The surface this binder covers lies near the N terminus of a plasmid stabilization protein from Betaproteobacteria. It takes in a short strand and neighboring helical stretches, where aromatic and aliphatic side chains sit beside acidic ones. Every structure and binding outcome here is predicted from a modeled complex, and none is measured.

The target's sequence is: MNYQFHPDAFDEHHDSVAFYQNRLPGLGADYLAEFDAVMARICRNPDIYPTIATPDIHRARLKRFSFDVIYRVTPTQITVLAVAHHRRRPAYWAGRFGK

The starting design, an 80-residue minibinder, is: MSRARRRARRRARRRIRFLKILYGDKLPPEIREAAEKFLASSDEGEQDELAKELAEMAEESSMDHSAVGLLLQFLMDFLA

This is the structural model for those sequences.
């Protein structure tokens, strides 16, 4: 199963990569590698990480980096709703899934 | 001209640049080349025309390529 980004989550992904790239050479690449590994795990088993909002919103926590991946599962695809720094207000992304 | 339009243009160009960095090898060659033309253009009128052409190409190809689907979404947001 493939995944896609909500546009605001893609912007957050850009910003998080840039943040670590500016901290130390190679750190942005390490961040991307962990992000990609988490997404590969999600694509193999979409329910592997806990549900945080019904019916289908999950949260995967990165281990080395202070970010969560918030994602939604539908029968045909996985959508990253947020790449959320731990300092962000809880559920600030809630307006991103449609009505 | 408007601030909202300037912000939308900057955001679209940033998004497409980052998409090309992450997924450029997964884009069909003609779409990658058209995205490069859009990013290389310094004229706003030309950028708008290139964005429309790129969106049409992406719409024709998006069913089988998640990166092309995301590109289309960014262009539709910009052109809206």
């Amino acid at each position: 199963m493939n995944y896609q980004f909500h546009p605001d989550a893609f912007d957050e992904h850009h910003d998080s990569v840039a943040f670590y790239q500016n901290r130390l050479p190679g750190l942005g690449a390490d961040y991307l590698a962990e992000f990609d590994a988490v997404m590969a795990r999600i694509c193999r088993n979409p329910d592997i990480y806990p549900t945080i909002a019904t019916p289908d919103i999950h949260r995967a926590r990165l281990k080395r980096f202070s970010f969560d991946v918030i994602y939604r599962v539908t029968p045909t695809q996985i959508t990253v709703l947020a790449v959320a720094h731990h300092r962000r207000r809880p559920a600030y992304w809630a307006g991103r899934f449609g009505k | 001209m408007s601030r909202a339009r300037r912000r939308a243009r900057r955001r679209a160009r940033r998004r497409i640049r980052f998409l090309k960095i992450l997924y450029g090898d997964k884009l069909p060659p003609e779409i990658r080349e058209a995205a490069e033309k859009f990013l290389a253009s310094s004229d706003e009128g030309e950028q708008d025309e290139l964005a429309k052409e790129l969106a049409e190409m992406a719409e024709e190809s998006s069913m089988d390529h998640s990166a092309v689907g995301l590109l289309l979404q960014f262009l539709m947001d910009f052109l809206a």

On the binder's first helix, Arg14, Arg15, Phe18 and Leu22 meet the region around target Phe10 and His14, while Tyr23 hydrogen-bonds to target Tyr3. On its fourth helix, Leu70, Gln73 and Phe74 together cover target Phe5, Pro7 and Phe10. Each mutant is made from, and compared with, the current lead, which at first is this design.

How is binding affected by R15L+L70I? Negatively, and by a wide margin in the prediction. Binder Arg15 lies against target Phe10 and forms a salt bridge with Asp11, which leucine cannot do. Binder Leu70 rests on target Phe5 and Phe10, where a beta-branched isoleucine may fit differently. The mutant has no reliable pose, and the two effects cannot be separated here.

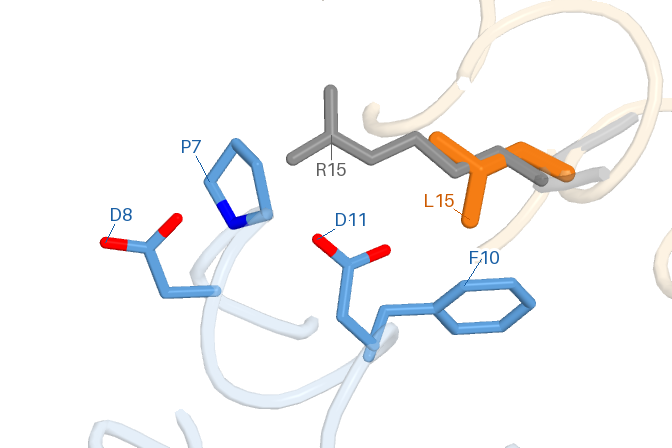
R15L is overlaid on the earlier pose, with the old side chain gray, the new one orange, and target Pro7, Asp8, Phe10 and Asp11 blue. The close-ups each come from a single predicted structure, whose polar contacts are dashed; the text goes by what most predictions agree on, which may be fewer bonds.

Does L70Q make the binder–target association less stable? Yes, the modeled association becomes much less stable. A polar amide replaces the leucine that touches target Phe5 and Phe10. In this design, glutamine may give up that packing without finding a compensating interaction, though its placement is too uncertain to tell.

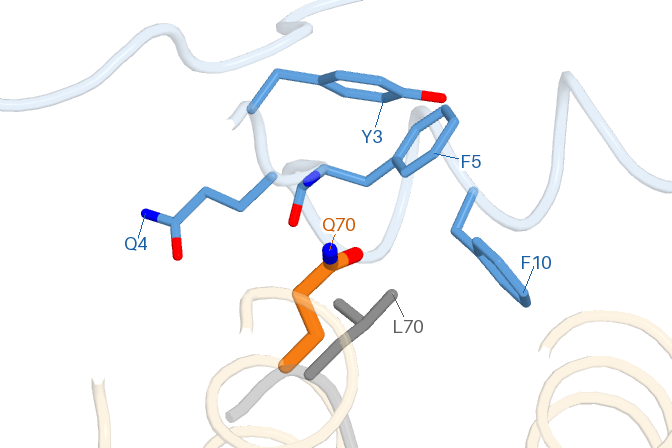
L70Q is overlaid on the earlier pose beside target Tyr3, Gln4, Phe5 and Phe10.

What would you expect if Q73A were applied to the binder? Expect much weaker binding. Binder Gln73 leans on target Pro7 from the fourth helix, and alanine is probably too short to do the same.

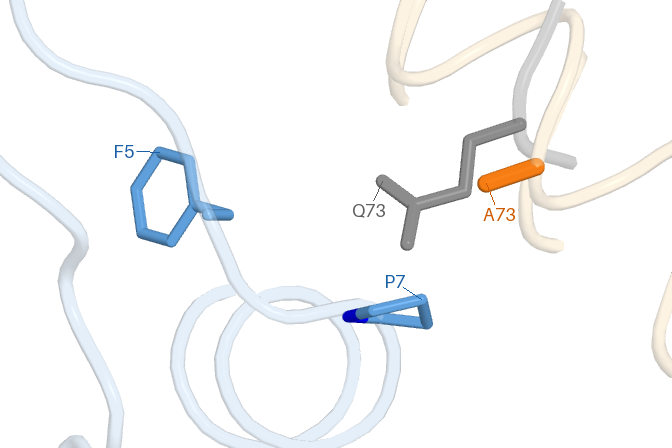
Q73A is shown near target Phe5 and Pro7.

How does L19M affect predicted binding? Very negatively. Binder Leu19, on the first helix, only grazes target Phe10, so its contacts do not explain so large a loss. The longer, more flexible methionine may fit this spot poorly.

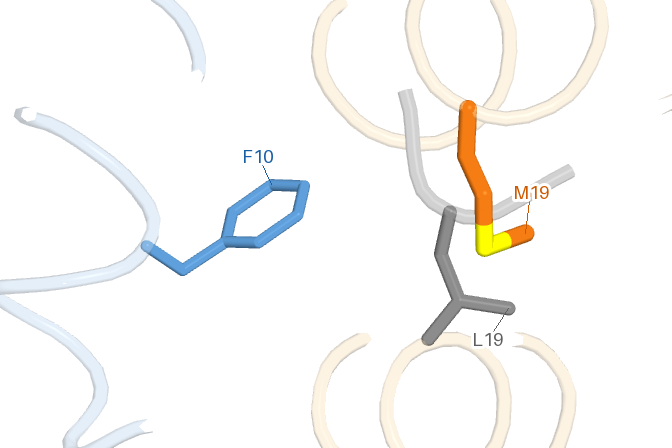
L19M appears beside target Phe10.

Does M63S destabilize the association? No, it is predicted to become more stable, and this mutant becomes the current lead. Neither methionine nor serine at this third-helix position keeps in touch with the target, but the first helix's contacts shift. Binder Leu19 now settles against target Phe10, and binder Leu22 reaches target His14 and Val17. Meanwhile, binder Arg14 leaves target His14, and binder Phe18 leaves target His13 and Val17. The benefit seems indirect, perhaps arising from how the helices sit.

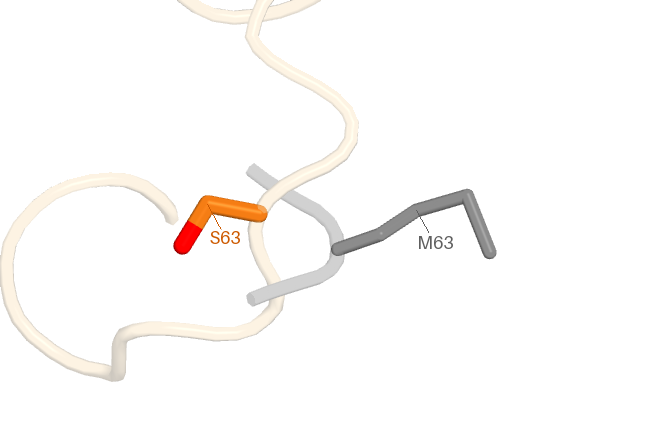
M63S is shown with the old binder laid onto the new pose and no target residue close enough to draw.

What should you expect from L19F+L22E? Much weaker binding, likely. Both binder leucines touch target Phe10, and Leu22 also meets target His14 and Val17. Phenylalanine may crowd this largely nonpolar patch, while glutamate brings a charge that is costly to bury. Either could be responsible.

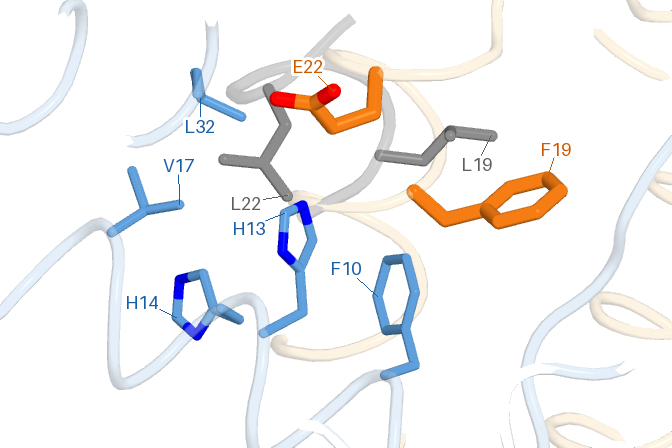
L19F+L22E is shown with target Phe10, His13, His14, Val17 and Leu32.

How is binding affected by Y23Q? It is predicted to fall sharply. In the current lead, binder Tyr23 hydrogen-bonds to target His13 and Asp36 and nestles against them and Leu32. Glutamine can form hydrogen bonds too, but probably lacks the reach and broad ring surface to do both jobs.

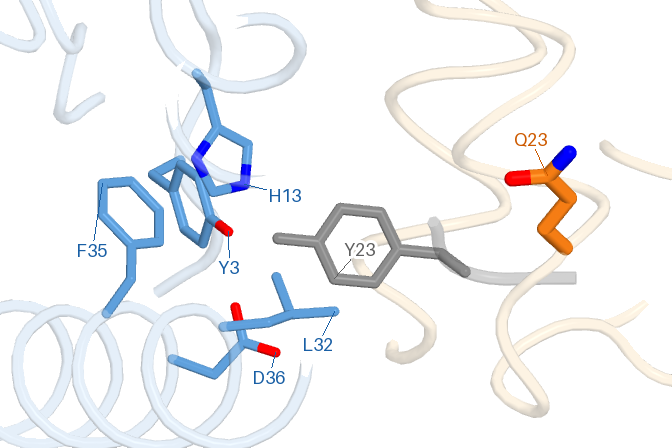
Y23Q is overlaid on the earlier pose among target Tyr3, His13, Leu32, Phe35 and Asp36.

Does R15E+L70R make the complex less stable? Yes, far less stable by computation. Binder Arg15 lies across target Pro7, Phe10 and Asp11, and glutamate would turn its attraction to Asp11 into repulsion. The other edit puts a long, charged side chain where binder Leu70 meets target Gln4 and Phe5. Both are plausible causes.

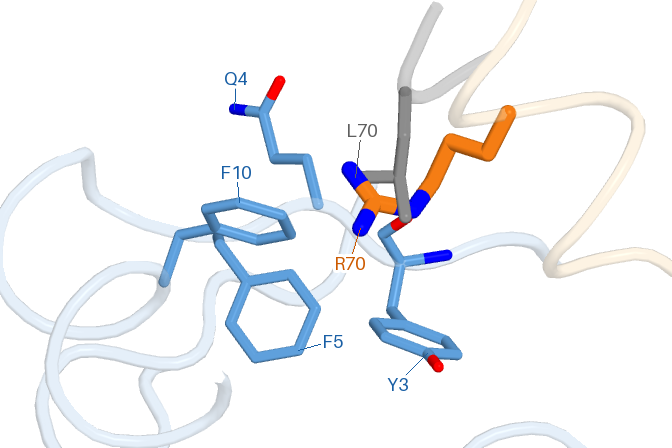
L70R appears with target Tyr3, Gln4, Phe5 and Phe10.

What would you expect if the binder carried S66Y? Expect a large drop in binding. Binder Ser66, on the fourth helix, sits against target Tyr3. No dependable pose emerges for the mutant, but a bulky ring may simply lack room so close to the strand.

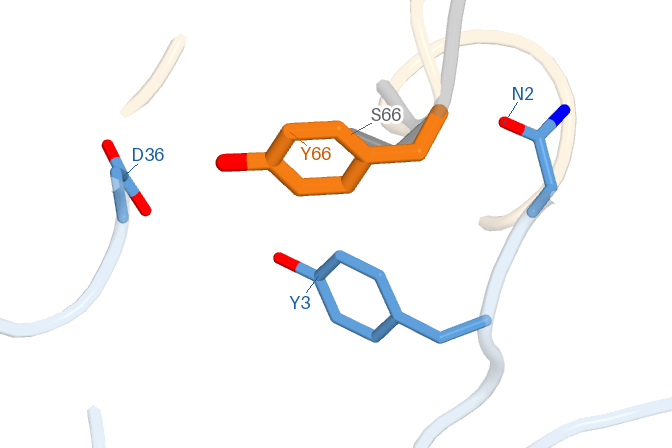
S66Y is overlaid on the earlier pose near target Asn2, Tyr3 and Asp36.

How does binding respond to R14Y+L22F? Very poorly, the prediction says. Binder Arg14 pairs with target Asp11 in the current lead, and tyrosine removes the charge behind that salt bridge. Phenylalanine keeps binder position 22 hydrophobic but may be too large for leucine's place among target Phe10, His14 and Val17. Neither edit is tested alone.

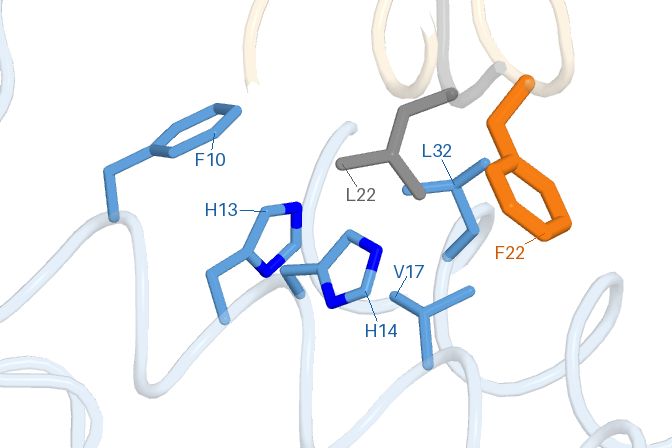
L22F is shown against target Phe10, His13, His14, Val17 and Leu32.

Does R15L by itself make the association less stable? Yes, predicted stability falls steeply. Leucine could still offer a nonpolar surface to target Pro7 and Phe10, but it cannot pair with Asp11. With the edit isolated, it is reasonable to infer that arginine's charge and reach matter at this binder position.

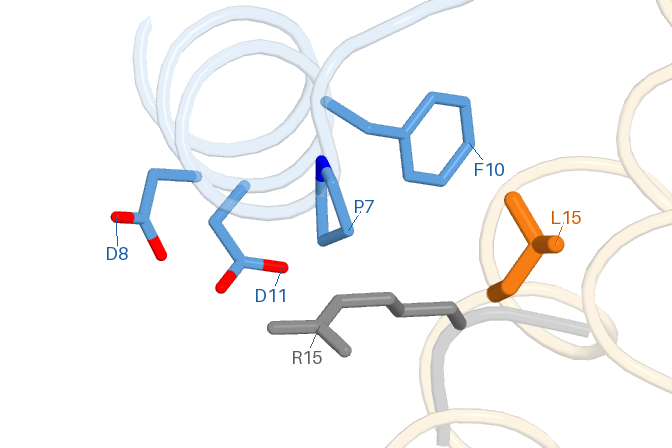
R15L is laid onto the earlier pose beside target Pro7, Asp8, Phe10 and Asp11.

What would you expect from R15G+L22V? Far weaker binding, probably. Glycine removes both the packing and the salt bridge of binder Arg15, and it tends to loosen helices. Valine is shorter than binder Leu22 and may fail to span target Phe10, His14 and Val17, although its share of the loss is unknown.

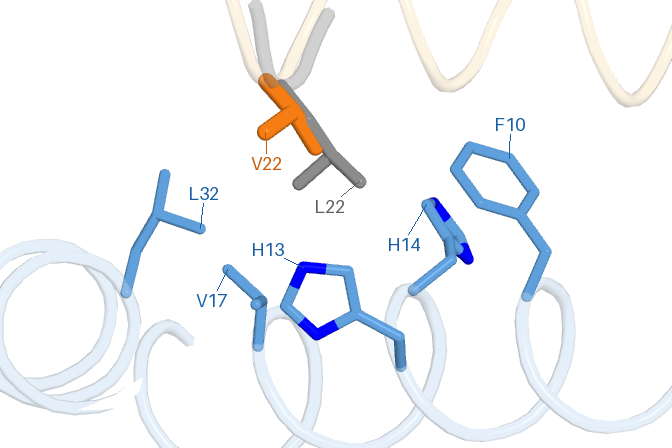
L22V is overlaid on the earlier pose with target Phe10, His13, His14, Val17 and Leu32.

How is binding affected by S62A+L70Q? Modeled binding suffers badly. Binder Ser62, on the third helix, has no lasting contact with the target, whereas Leu70 lies along target Gln4 and Phe5. The earlier result for L70Q makes it a suspect in this setting too, but there is no trustworthy pose to inspect, and S62A may contribute.

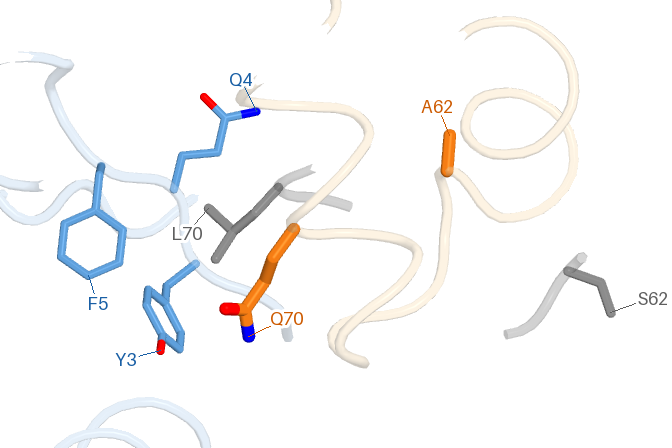
S62A+L70Q is overlaid on the earlier pose with target Tyr3, Gln4 and Phe5.

Does Q73S+F74I loosen the association? Yes, it is predicted to be much less stable. In the current lead, binder Gln73 hydrogen-bonds to the backbone of target Phe5, and binder Phe74 rests against target Phe10. Serine may fall short of the strand, and isoleucine gives up the contact between aromatic rings. The loss could come from either.

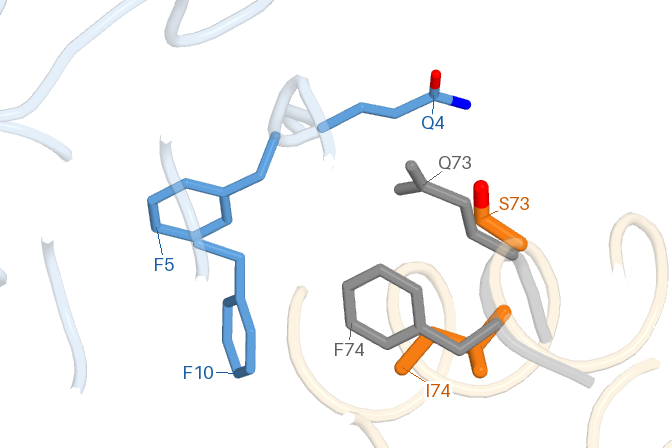
Q73S+F74I is laid onto the earlier pose near target Gln4, Phe5 and Phe10.

What would you expect if H65S+S66N were applied? Expect much stronger binding, which makes this mutant the current lead, with M63S retained. Binder Asn66 keeps serine's packing against target Tyr3 and adds a hydrogen bond to that residue's backbone. In the binder's loop, Ser65 lacks the faint contact that histidine makes with target Asn2, and the backbone of binder Asp64 loses its hydrogen bond to the same residue. The new bond to the strand plausibly outweighs these losses, but the gain belongs to the pair of edits.

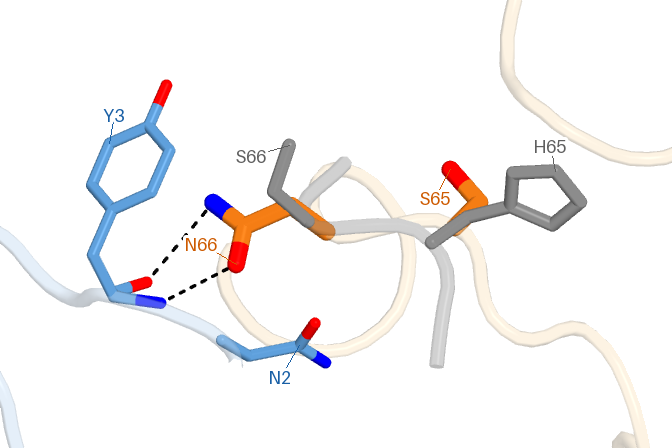
H65S+S66N is shown beside target Asn2 and Tyr3.

How does L22F+N66F affect binding? The predicted effect is strongly negative. Phenylalanine cannot make the side-chain hydrogen bond that links binder Asn66 to target Tyr3, and a ring at binder position 22 may crowd target Phe10, His14 and Val17. This echoes the earlier mutants with aromatic residues at these positions, without showing which matters more.

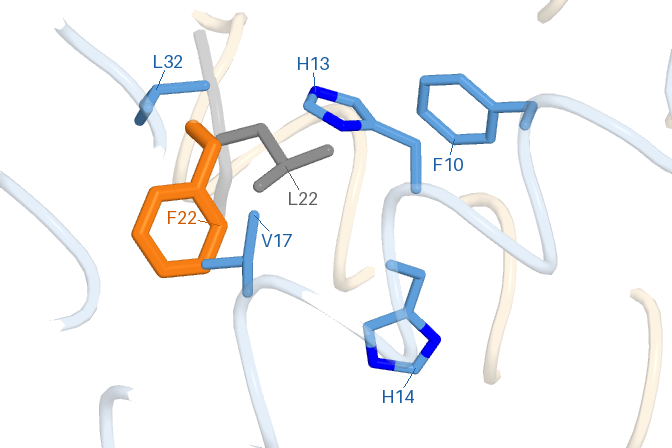
L22F appears among target Phe10, His13, His14, Val17 and Leu32.

Does S65N+L70Q make the association less stable? No, the computed association becomes more stable, and both edits are kept. Binder Gln70 preserves leucine's contact with target Phe5, adds one with Gln4, and hydrogen-bonds to the Phe5 backbone. Binder Asn65 only brushes target Asn2. Elsewhere, the backbone of binder Ser63 gains a hydrogen bond to target Asn2, and binder Phe74 gains contact with target Pro7. Both earlier mutants carrying L70Q fare far worse than their leads, so context evidently matters. Perhaps binder Asn66 holds the fourth helix where glutamine can reach the strand, though S65N may also play a part.

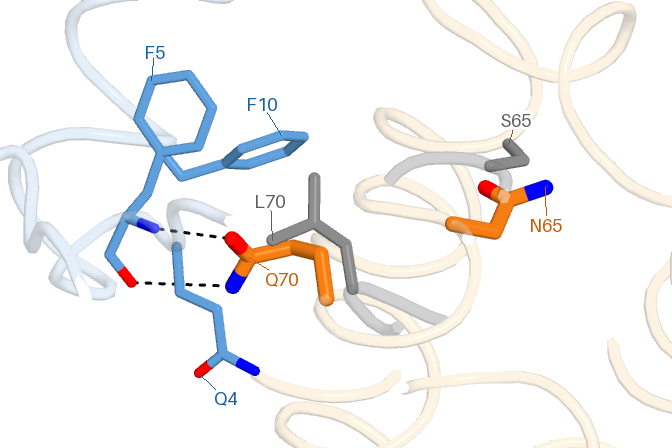
S65N+L70Q is shown with target Gln4, Phe5 and Phe10.

The best design overall differs from the start by M63S+H65N+S66N+L70Q. It is predicted to bind far better, and its interface is modeled with confidence. Its sequence is: MSRARRRARRRARRRIRFLKILYGDKLPPEIREAAEKFLASSDEGEQDELAKELAEMAEESSSDNNAVGQLLQFLMDFLA

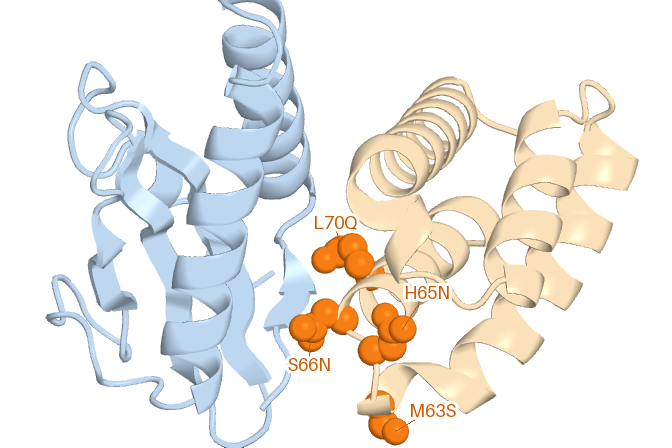
The whole final complex is shown with the target pale blue, the binder pale orange, and the side chains that differ from the start as orange spheres.

What, then, does this target want from a binder? The predictions favor a hydrophobic cluster around target Phe10, supplied by binder Phe18, Leu19, Leu22 and Phe74. Beside it they favor positive charge, with binder Arg15 pairing with target Asp8 and Asp11, and binder Arg14 also reaching Asp11. Binder position 23 suits tyrosine, whose ring can lie against target Leu32 while it hydrogen-bonds to target His13 and Asp36.

Along the target's strand, the predictions favor amides that bond to backbone: binder Asn66 to target Tyr3, and binder Gln70 to target Phe5, the latter favored only in the design that also has Asn65 and Asn66. They also prefer serine to methionine at binder position 63 and support keeping Gln73, although it has no clear contact in the final complex. They argue against removing the charge at binder position 15, replacing Leu19 or Tyr23, or putting an aromatic ring at 66. On the less direct evidence of paired edits, they also discourage resizing or charging Leu22 and replacing Arg14 or Phe74.